Mutating a minibinder against an Asticcacaulis RelE/ParE family toxin

The starting design was an 87-residue helical minibinder that lay against a type II toxin-antitoxin system RelE/ParE family toxin from Asticcacaulis, mainly through its third and fourth helices. All structures and outcomes here were computed, with binding judged from models of the complex and never measured.

Target sequence: MKKLVFSNAALSDMDGIWDYSAETWSSKQADIYVNTLRSACRNLLSRRRIGQSANEIKPGHFRLFVVSHTIFYRFDVENNLIIERILHQSMDVSSRL

Starting binder sequence: SLEELKEILEELLEEYRDDLEEYVPEYLDMIDEMVEEAETVEDYAQVVLTIVFKLMEAGVRTDEMEEAAETASDRKNRAEAEEAAAQ

Modelled complex:
Amino acid sequence: MKKLVFSNAALSDMDGIWDYSAETWSSKQADIYVNTLRSACRNLLSRRRIGQSANEIKPGHFRLFVVSHTIFYRFDVENNLIIERILHQSMDVSSRL
Amino acid sequence: SLEELKEILEELLEEYRDDLEEYVPEYLDMIDEMVEEAETVEDYAQVVLTIVFKLMEAGVRTDEMEEAAETASDRKNRAEAEEAAAQ
């Protein structure tokens, strides 16, 4: 059975997104925004959503644009979904993957 | 419900289209495509959430927008839970 797995870096990315969103808007809106990102990850696992190839950035990787962030992910040999990073669309992706 | 989210989306687009064009014009085509392709509760909720958070990131923020995001999030969560229970 396929699992959804967040890398340590992706977990740190989500913590930072929550902190920024809570400071900028509110803790309630931060919860909603972060849950939107987590829901997209679940939809990638179920194949309800399908991202684009990101091979030019890092071989074997994919990306999905969600609101203002890009979810970078891959599938391992057991077809588990590995979320590697969740980066704001304004960030330099090549230095962070 | 599906109908509730369609009404929320329609009101957001009617009221905030000018703000979208002024502050986040590069996302209008994406939003229009999302609206055109939307079929499910989760799809419409995602469009609502996208509009609200794009506008809020650009500095456009109202109680109405926050309420819309809360409703969309709640309906999306309910729909996802119902789908999981059916599997």
């Amino acid at each position: 059975m396929k699992k959804l797995v967040f890398s340590n870096a992706a977990l740190s990315d989500m913590d930072g997104i929550w902190d920024y969103s809570a400071e900028t808007w509110s803790s309630k809106q931060a919860d909603i925004y972060v849950n939107t990102l987590r829901s997209a990850c679940r939809n990638l696992l179920s194949r309800r959503r399908i991202g684009q190839s990101a091979n030019e950035i890092k071989p074997g990787h994919f990306r999905l644009f969600v609101v203002s962030h890009t979810i970078f992910y891959r599938f391992d040999v057991e077809n588990n979904l590995i979320i590697e990073r969740i980066l704001h669309q304004s960030m330099d992706v090549s230095s962070r993957l | 419900s599906l109908e509730e989210l369609k009404e929320i989306l329609e009101e957001l687009l009617e009221e905030y289209r000018d703000d979208l064009e002024e502050y986040v014009p590069e996302y209008l085509d994406m939003i229009d495509e999302m609206v055109e392709e939307a079929e499910t509760v989760e799809d419409y909720a995602q469009v609502v959430l996208t509009i609200v958070f794009k506008l809020m990131e650009a500095g456009v923020r109202t109680d109405e927008m926050e309420e819309a995001a809360e409703t969309a999030s709640d309906r999306k969560n309910r729909a996802e839970a119902e789908e999981a229970a059916a599997q």

On the binder's third helix, F53 sat against target W25, I32 and Y33, and M56 against target W25 and Q29. Nearby, binder K54 hydrogen-bonded to the target's V67 backbone, S68 and Q89, and binder E57 to target S68 and H88. From a loop, binder R61 reached target W25. The fourth helix ran along the target's helical surface from K28 to R42, while binder T40, E42 and D43 gathered around target R48. Each candidate was compared with the best design so far, called the reference. All mutations were in the binder.

The first candidate combined M56I and E66L, and its predicted binding was much weaker. The methionine had touched target W25 and Q29, and the glutamate also met Q29. The model could not place the mutant reliably, so no new contacts could be read and neither mutation could be singled out.

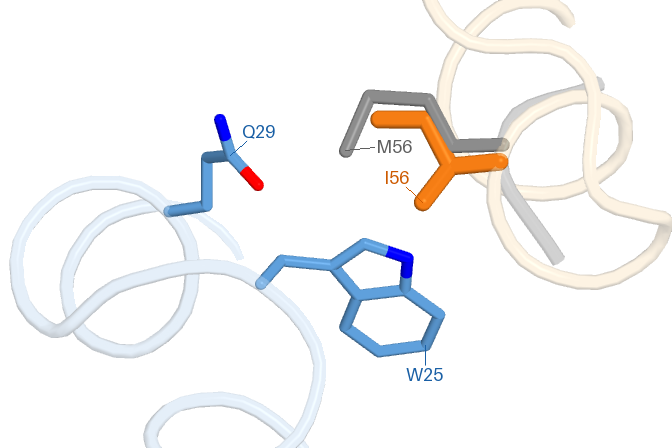
M56I is shown beside target W25 and Q29, with the old side chain gray, the new one orange and target residues blue. Only one of the repeated predictions is pictured each time, with dashes for its possible hydrogen bonds; the text goes by what most predictions agree on, which may be fewer bonds.

With Q46M, S73N and K76L, predicted affinity was higher. Where glutamine had only grazed the target, M46 settled against target T36. N73 kept the serine's contact with target I32 and added a hydrogen bond to target N35, while L76 replaced a hydrogen bond to target S39 with packing. Binder L49 also came against target T36, and binder Y27 and M30 against target F65. Broader nonpolar contact plausibly helped, although the credit belonged to the set. This design became the reference.

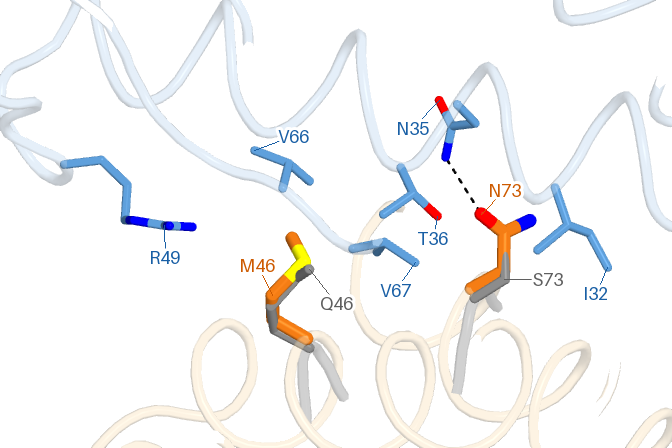
Q46M and S73N appear with target I32, N35, T36, R49, V66 and V67.

R61L, E66L and N73D together gave far lower predicted affinity. The arginine had lain against target W25 and hydrogen-bonded to its backbone, whereas leucine, shorter and with no side-chain donor, made no lasting contact. L66 and D73 kept their predecessors' partners, which made R61L the likeliest cause. Binder K54 also lost its bond to target Q89.

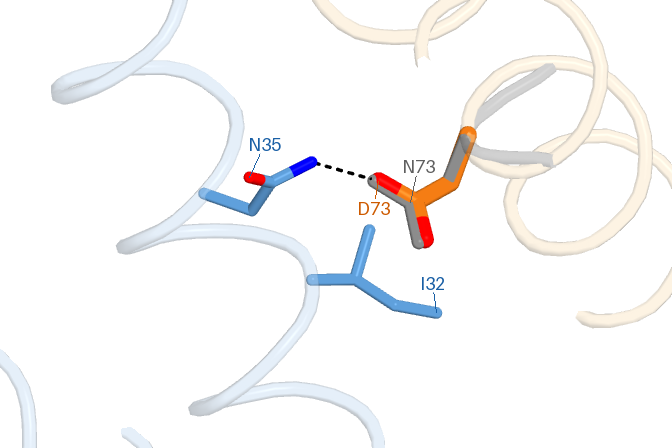
N73D is drawn next to target I32 and N35.

Predicted binding fell sharply with M56L, E57L and L76I. L56 still touched target W25 but no longer Q29. L57 lay against W25 too, giving up the glutamate's hydrogen bonds to target S68 and H88, and I76 scarcely reached target S39. Binder Y27 and M30 left target F65. The added nonpolar contact apparently could not replace what was lost.

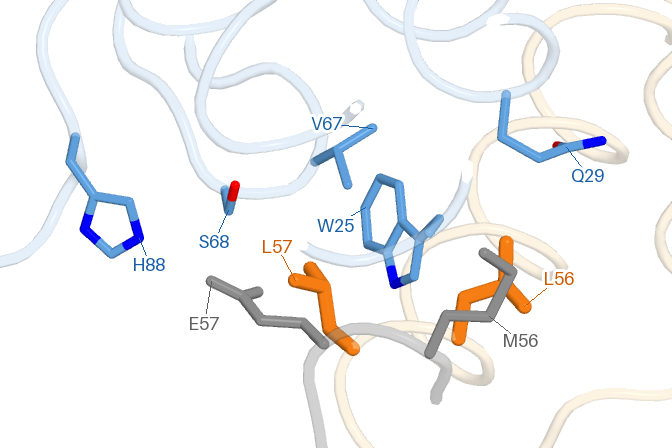
E57L and M56L are shown among target W25, Q29, V67, S68 and H88.

The pair E42I and T50F strengthened predicted binding. I42 traded a salt bridge with target R48 for packing against the same residue, whose long side chain offers some nonpolar surface. The threonine had touched target V67, and F50 spanned both V67 and F65. An aromatic ring suits such a hydrophobic patch, though the two mutations were not tested separately. Both were carried forward into the new reference.

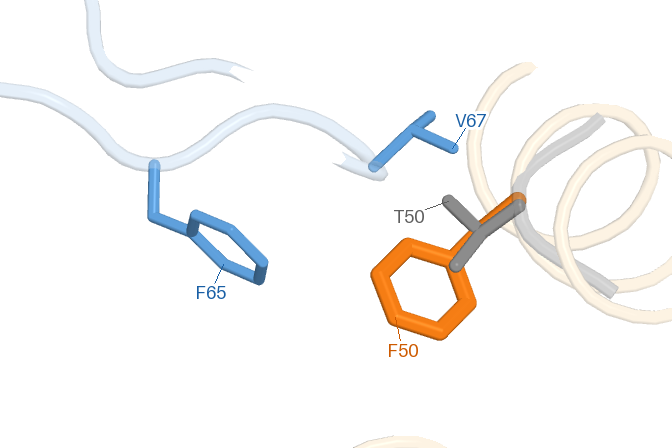
T50F appears beside target F65 and V67.

For M56G with E57R, predicted affinity was much lower. Glycine left no side chain to meet target W25 and Q29. R57 abandoned the glutamate's bond to target S68 and formed salt bridges with target D15 and D19 in a shifted pose. Binder F50 lost target F65, and binder R61 lost its bond to the W25 backbone, so the new charge pairs came with the loss of established contacts.

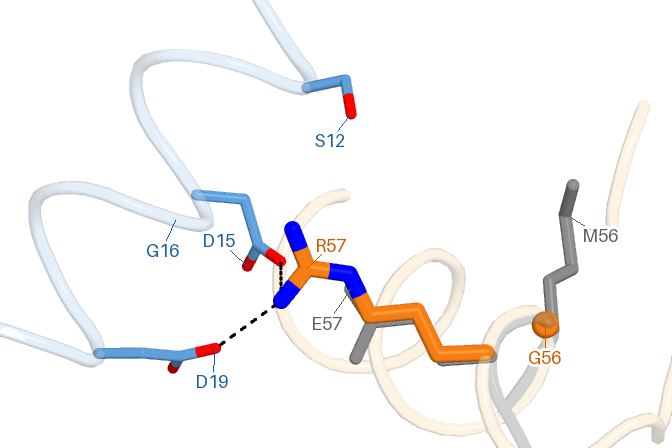
E57R and M56G are shown with target S12, D15, G16 and D19, the old binder laid onto the new pose.

A candidate carrying F53L, E57A and E80K was predicted to bind far more weakly. It removed the ring that met target W25, I32 and Y33, deleted the hydrogen bond to target S68, and reversed the charge that paired with target R42. No dependable binding position emerged, leaving each mutation's share unknown.

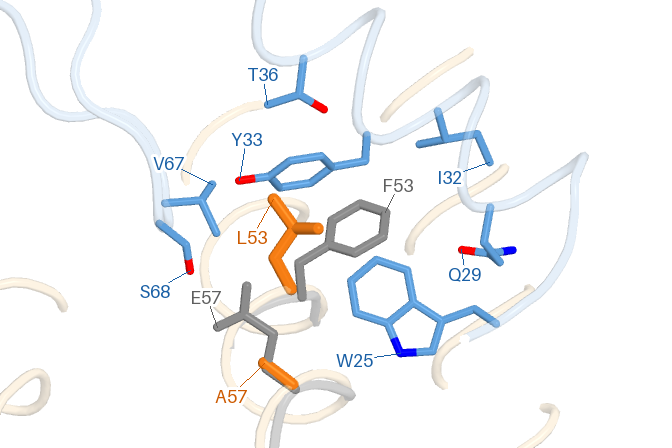
F53L and E57A are shown with target W25, Q29, I32, Y33, T36, V67 and S68, the variant laid onto the earlier design's pose.

Two charge reversals, R61E and E80R, lowered predicted affinity greatly. E61 lost the arginine's bond to the target W25 backbone and hardly touched that residue. R80 hydrogen-bonded to target S39 and N43, but gave up the salt bridge with target R42 and brought a positive charge near target R48. Repulsion may have compounded the loss at W25.

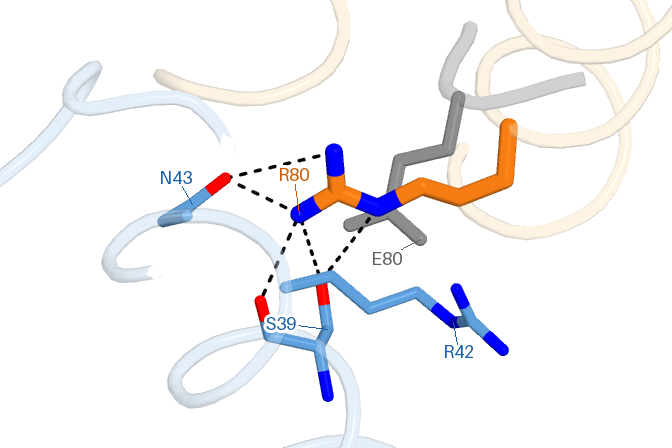
E80R is drawn with target S39, R42 and N43.

T40E, M46F and L49Y made predicted binding weaker. E40 gained a salt bridge with target R48, which threonine had only brushed. Both rings kept the earlier contact with target T36, with F46 extending to target S39 and A40, and Y49 to target I32. These added contacts did not explain the decline.

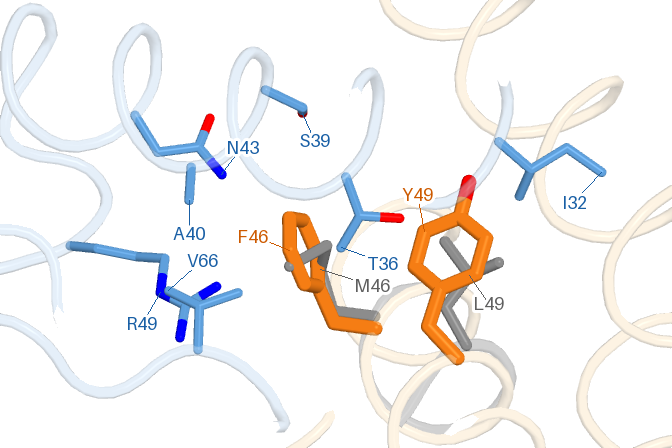
M46F and L49Y appear among target I32, T36, S39, A40, N43, R49 and V66.

Predicted affinity was lower with F53Y and K54E. Y53 kept the phenylalanine's partners, reached target V67 and hydrogen-bonded to target Q29. E54 still touched V67, but lost the lysine's bonds to the target's V67 backbone, S68 and Q89, probably because a carboxylate cannot donate hydrogen bonds as an amino group does. Binder Y27, M30 and F50 all parted from target F65.

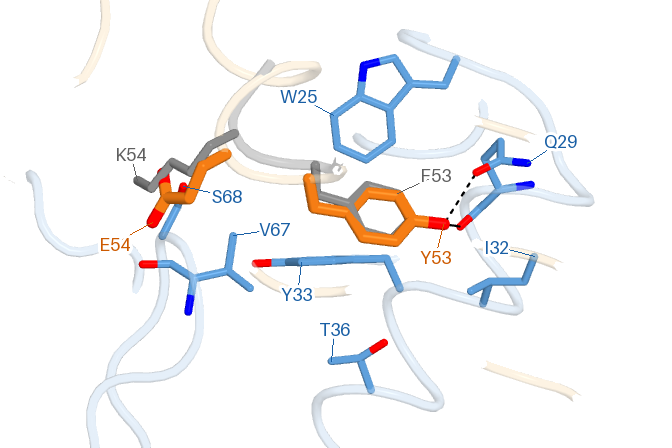
F53Y and K54E are shown with target W25, Q29, I32, Y33, T36, V67 and S68.

Combining K54F, E70P and L76M produced much weaker predicted binding. Phenylalanine could not supply the lysine's hydrogen bonds, and proline removed the charge that paired with target K28 while probably straining the fourth helix. The complex was too uncertain to show whether methionine kept the leucine's contact with target S39.

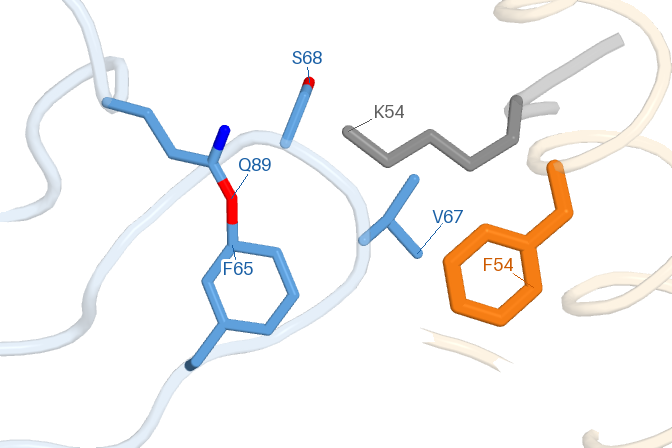
K54F is drawn beside target F65, V67, S68 and Q89.

Y27R, F53L and E66Q reduced predicted affinity. R27 preserved the tyrosine's contacts with target F65 and Q89, but Q66 had only a marginal hold on target Q29. L53 touched target Y33, T36 and V67 while losing W25 and I32, and binder M56 also came off W25. The smaller side chain at 53 seemed to fill that hydrophobic site less well.

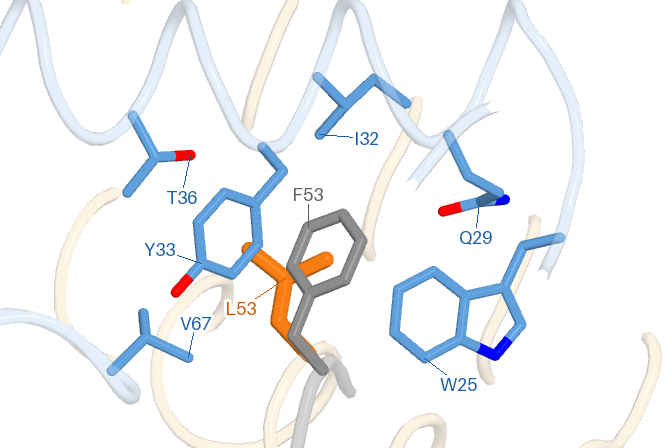
F53L appears with target W25, Q29, I32, Y33, T36 and V67.

When M46S and L49S were introduced, predicted binding weakened. Both original side chains had rested against target T36. S46 made no persistent contact and S49 only a faint one, suggesting that small polar residues left this surface insufficiently covered.

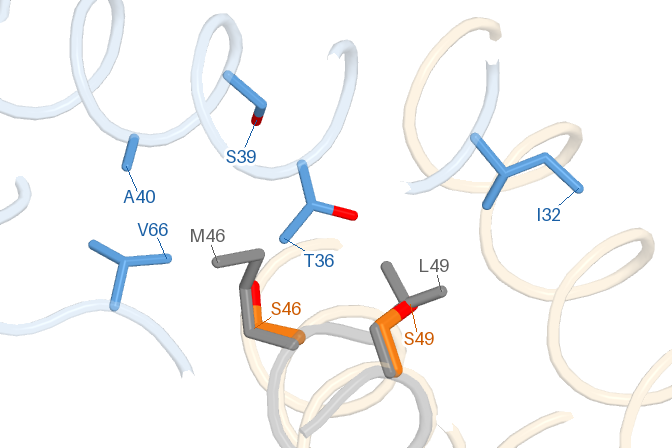
M46S and L49S are shown near target I32, T36, S39, A40 and V66.

The candidate with I42K and E70M had lower predicted affinity. K42 hydrogen-bonded to target N43, but put a positive charge near target R48, where isoleucine had packed. M70 kept the glutamate's contact with target K28 and I32 without the salt bridge to K28. Both changes plausibly worsened the charge match.

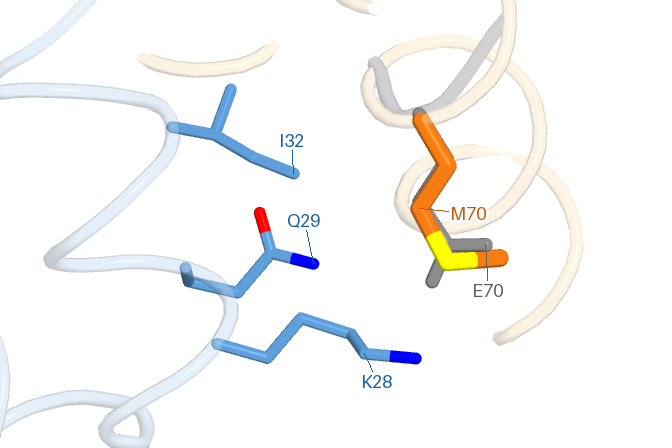
E70M is drawn with target K28, Q29 and I32.

Weaker predicted binding followed F50L, E66P and E83D. Leucine retained the ring's contact with target V67 but not F65, and binder Y27 and M30 lost F65 as well. P66 largely withdrew from target Q29 and may have disturbed its helix. D83 kept the salt bridge to target R48, making it the least obvious contributor.

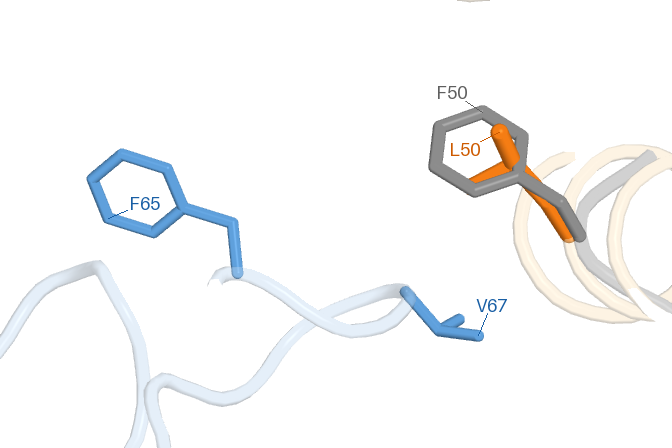
F50L appears beside target F65 and V67.

K54R, N73D and N77E also lowered predicted affinity. R54 kept the lysine's bonds to the target's V67 backbone and S68, but missed Q89. D73 and E77 still hydrogen-bonded to target N35, as the asparagines had. The lost bond or the cost of placing acids around a neutral partner may have mattered, but the contacts did not settle it.

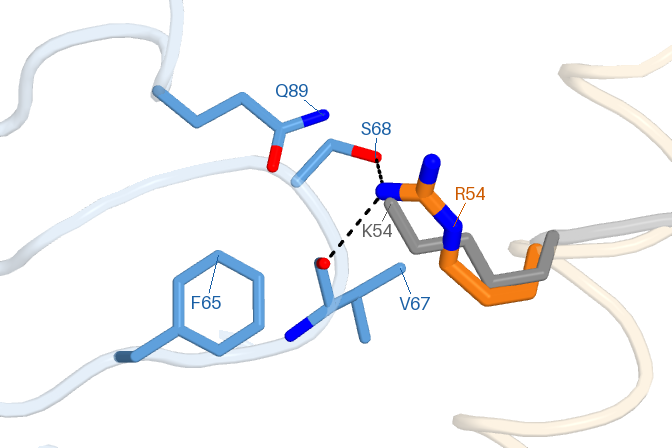
K54R is shown with target F65, V67, S68 and Q89.

With K54L, R61Q and R75L, predicted binding was far weaker. Binder R75 had made no regular target contact, but K54 had bonded to the target around V67 and S68, and R61 to the target W25 backbone. Altering both may have loosened the interface, though the model gave no trustworthy arrangement in which to check.

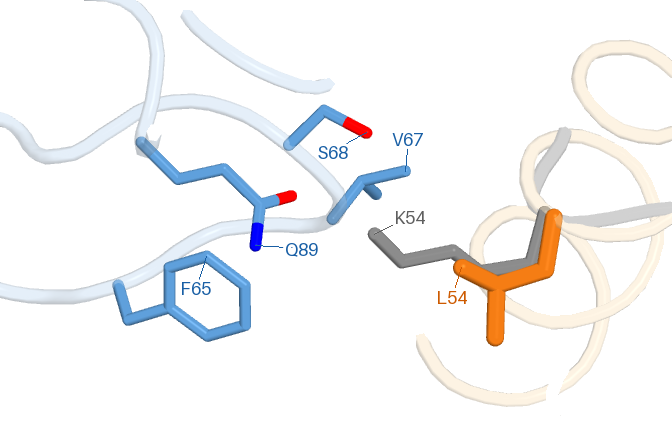
K54L is shown with target F65, V67, S68 and Q89, the variant laid onto the earlier design's pose.

Y27H, F50L and E83R brought a large drop in predicted affinity. H27 made only glancing contact with target F65 and Q89, both of which the tyrosine had engaged, and L50 again missed F65. R83 hydrogen-bonded to target N43 but turned the glutamate's salt bridge with target R48 into a meeting of like charges. Lost packing and repulsion probably both contributed.

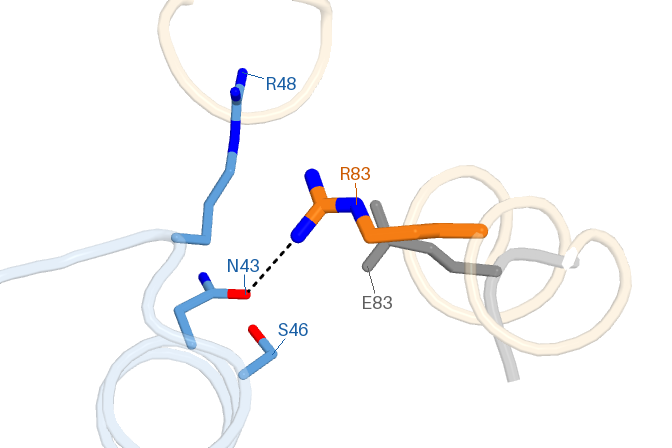
E83R is drawn with target N43, S46 and R48.

The best design overall carried Q46M, S73N and K76L together with E42I and T50F. Its interface was modelled with confidence, and its predicted binding was much stronger than that of the starting design.

Final binder sequence: SLEELKEILEELLEEYRDDLEEYVPEYLDMIDEMVEEAETVIDYAMVVLFIVFKLMEAGVRTDEMEEAAETANDRLNRAEAEEAAAQ

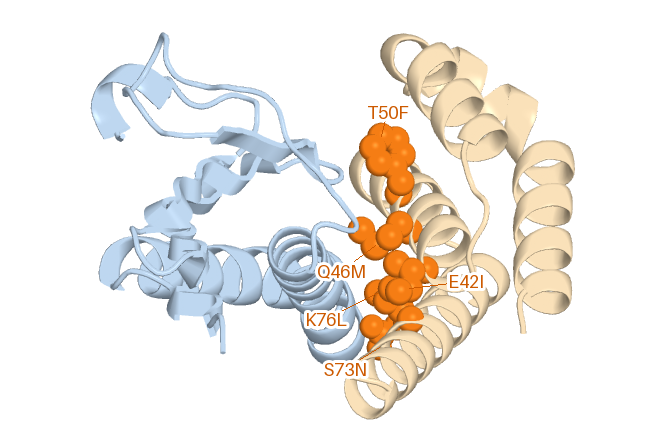
The whole final complex is shown with the target pale blue, the binder pale orange and the side chains that differ from the start as orange spheres.

Since mutations always came in groups, the preferences at single positions remained inferences. The predictions favored a hydrophobic center on the binder's third helix: F53 against target W25, I32 and Y33, M56 against target W25 and Q29, and F50 across target F65 and V67, with binder Y27 and M30 also covering F65. Over target T36 they favored flexible nonpolar residues, M46 and L49, above either serines or aromatic rings.

Around that center, the predictions favored specific polar partners: binder K54 for the target's V67 backbone, S68 and Q89, binder E57 for target S68, and binder R61 for the target W25 backbone. Every candidate that changed one of these had weaker predicted binding. Along the fourth helix, the favored pattern was asparagines at 73 and 77 for target N35, leucine at 76 for target S39, and glutamates at 66, 70, 80 and 83 facing target Q29, K28, R42 and R48 respectively. Target R48 also accommodated a nonpolar neighbor in binder I42. The predictions argued against positive charges near target R42 and R48, prolines in the fourth helix, smaller side chains in the hydrophobic center, and gaining new contacts at the expense of the hydrogen bonds around it.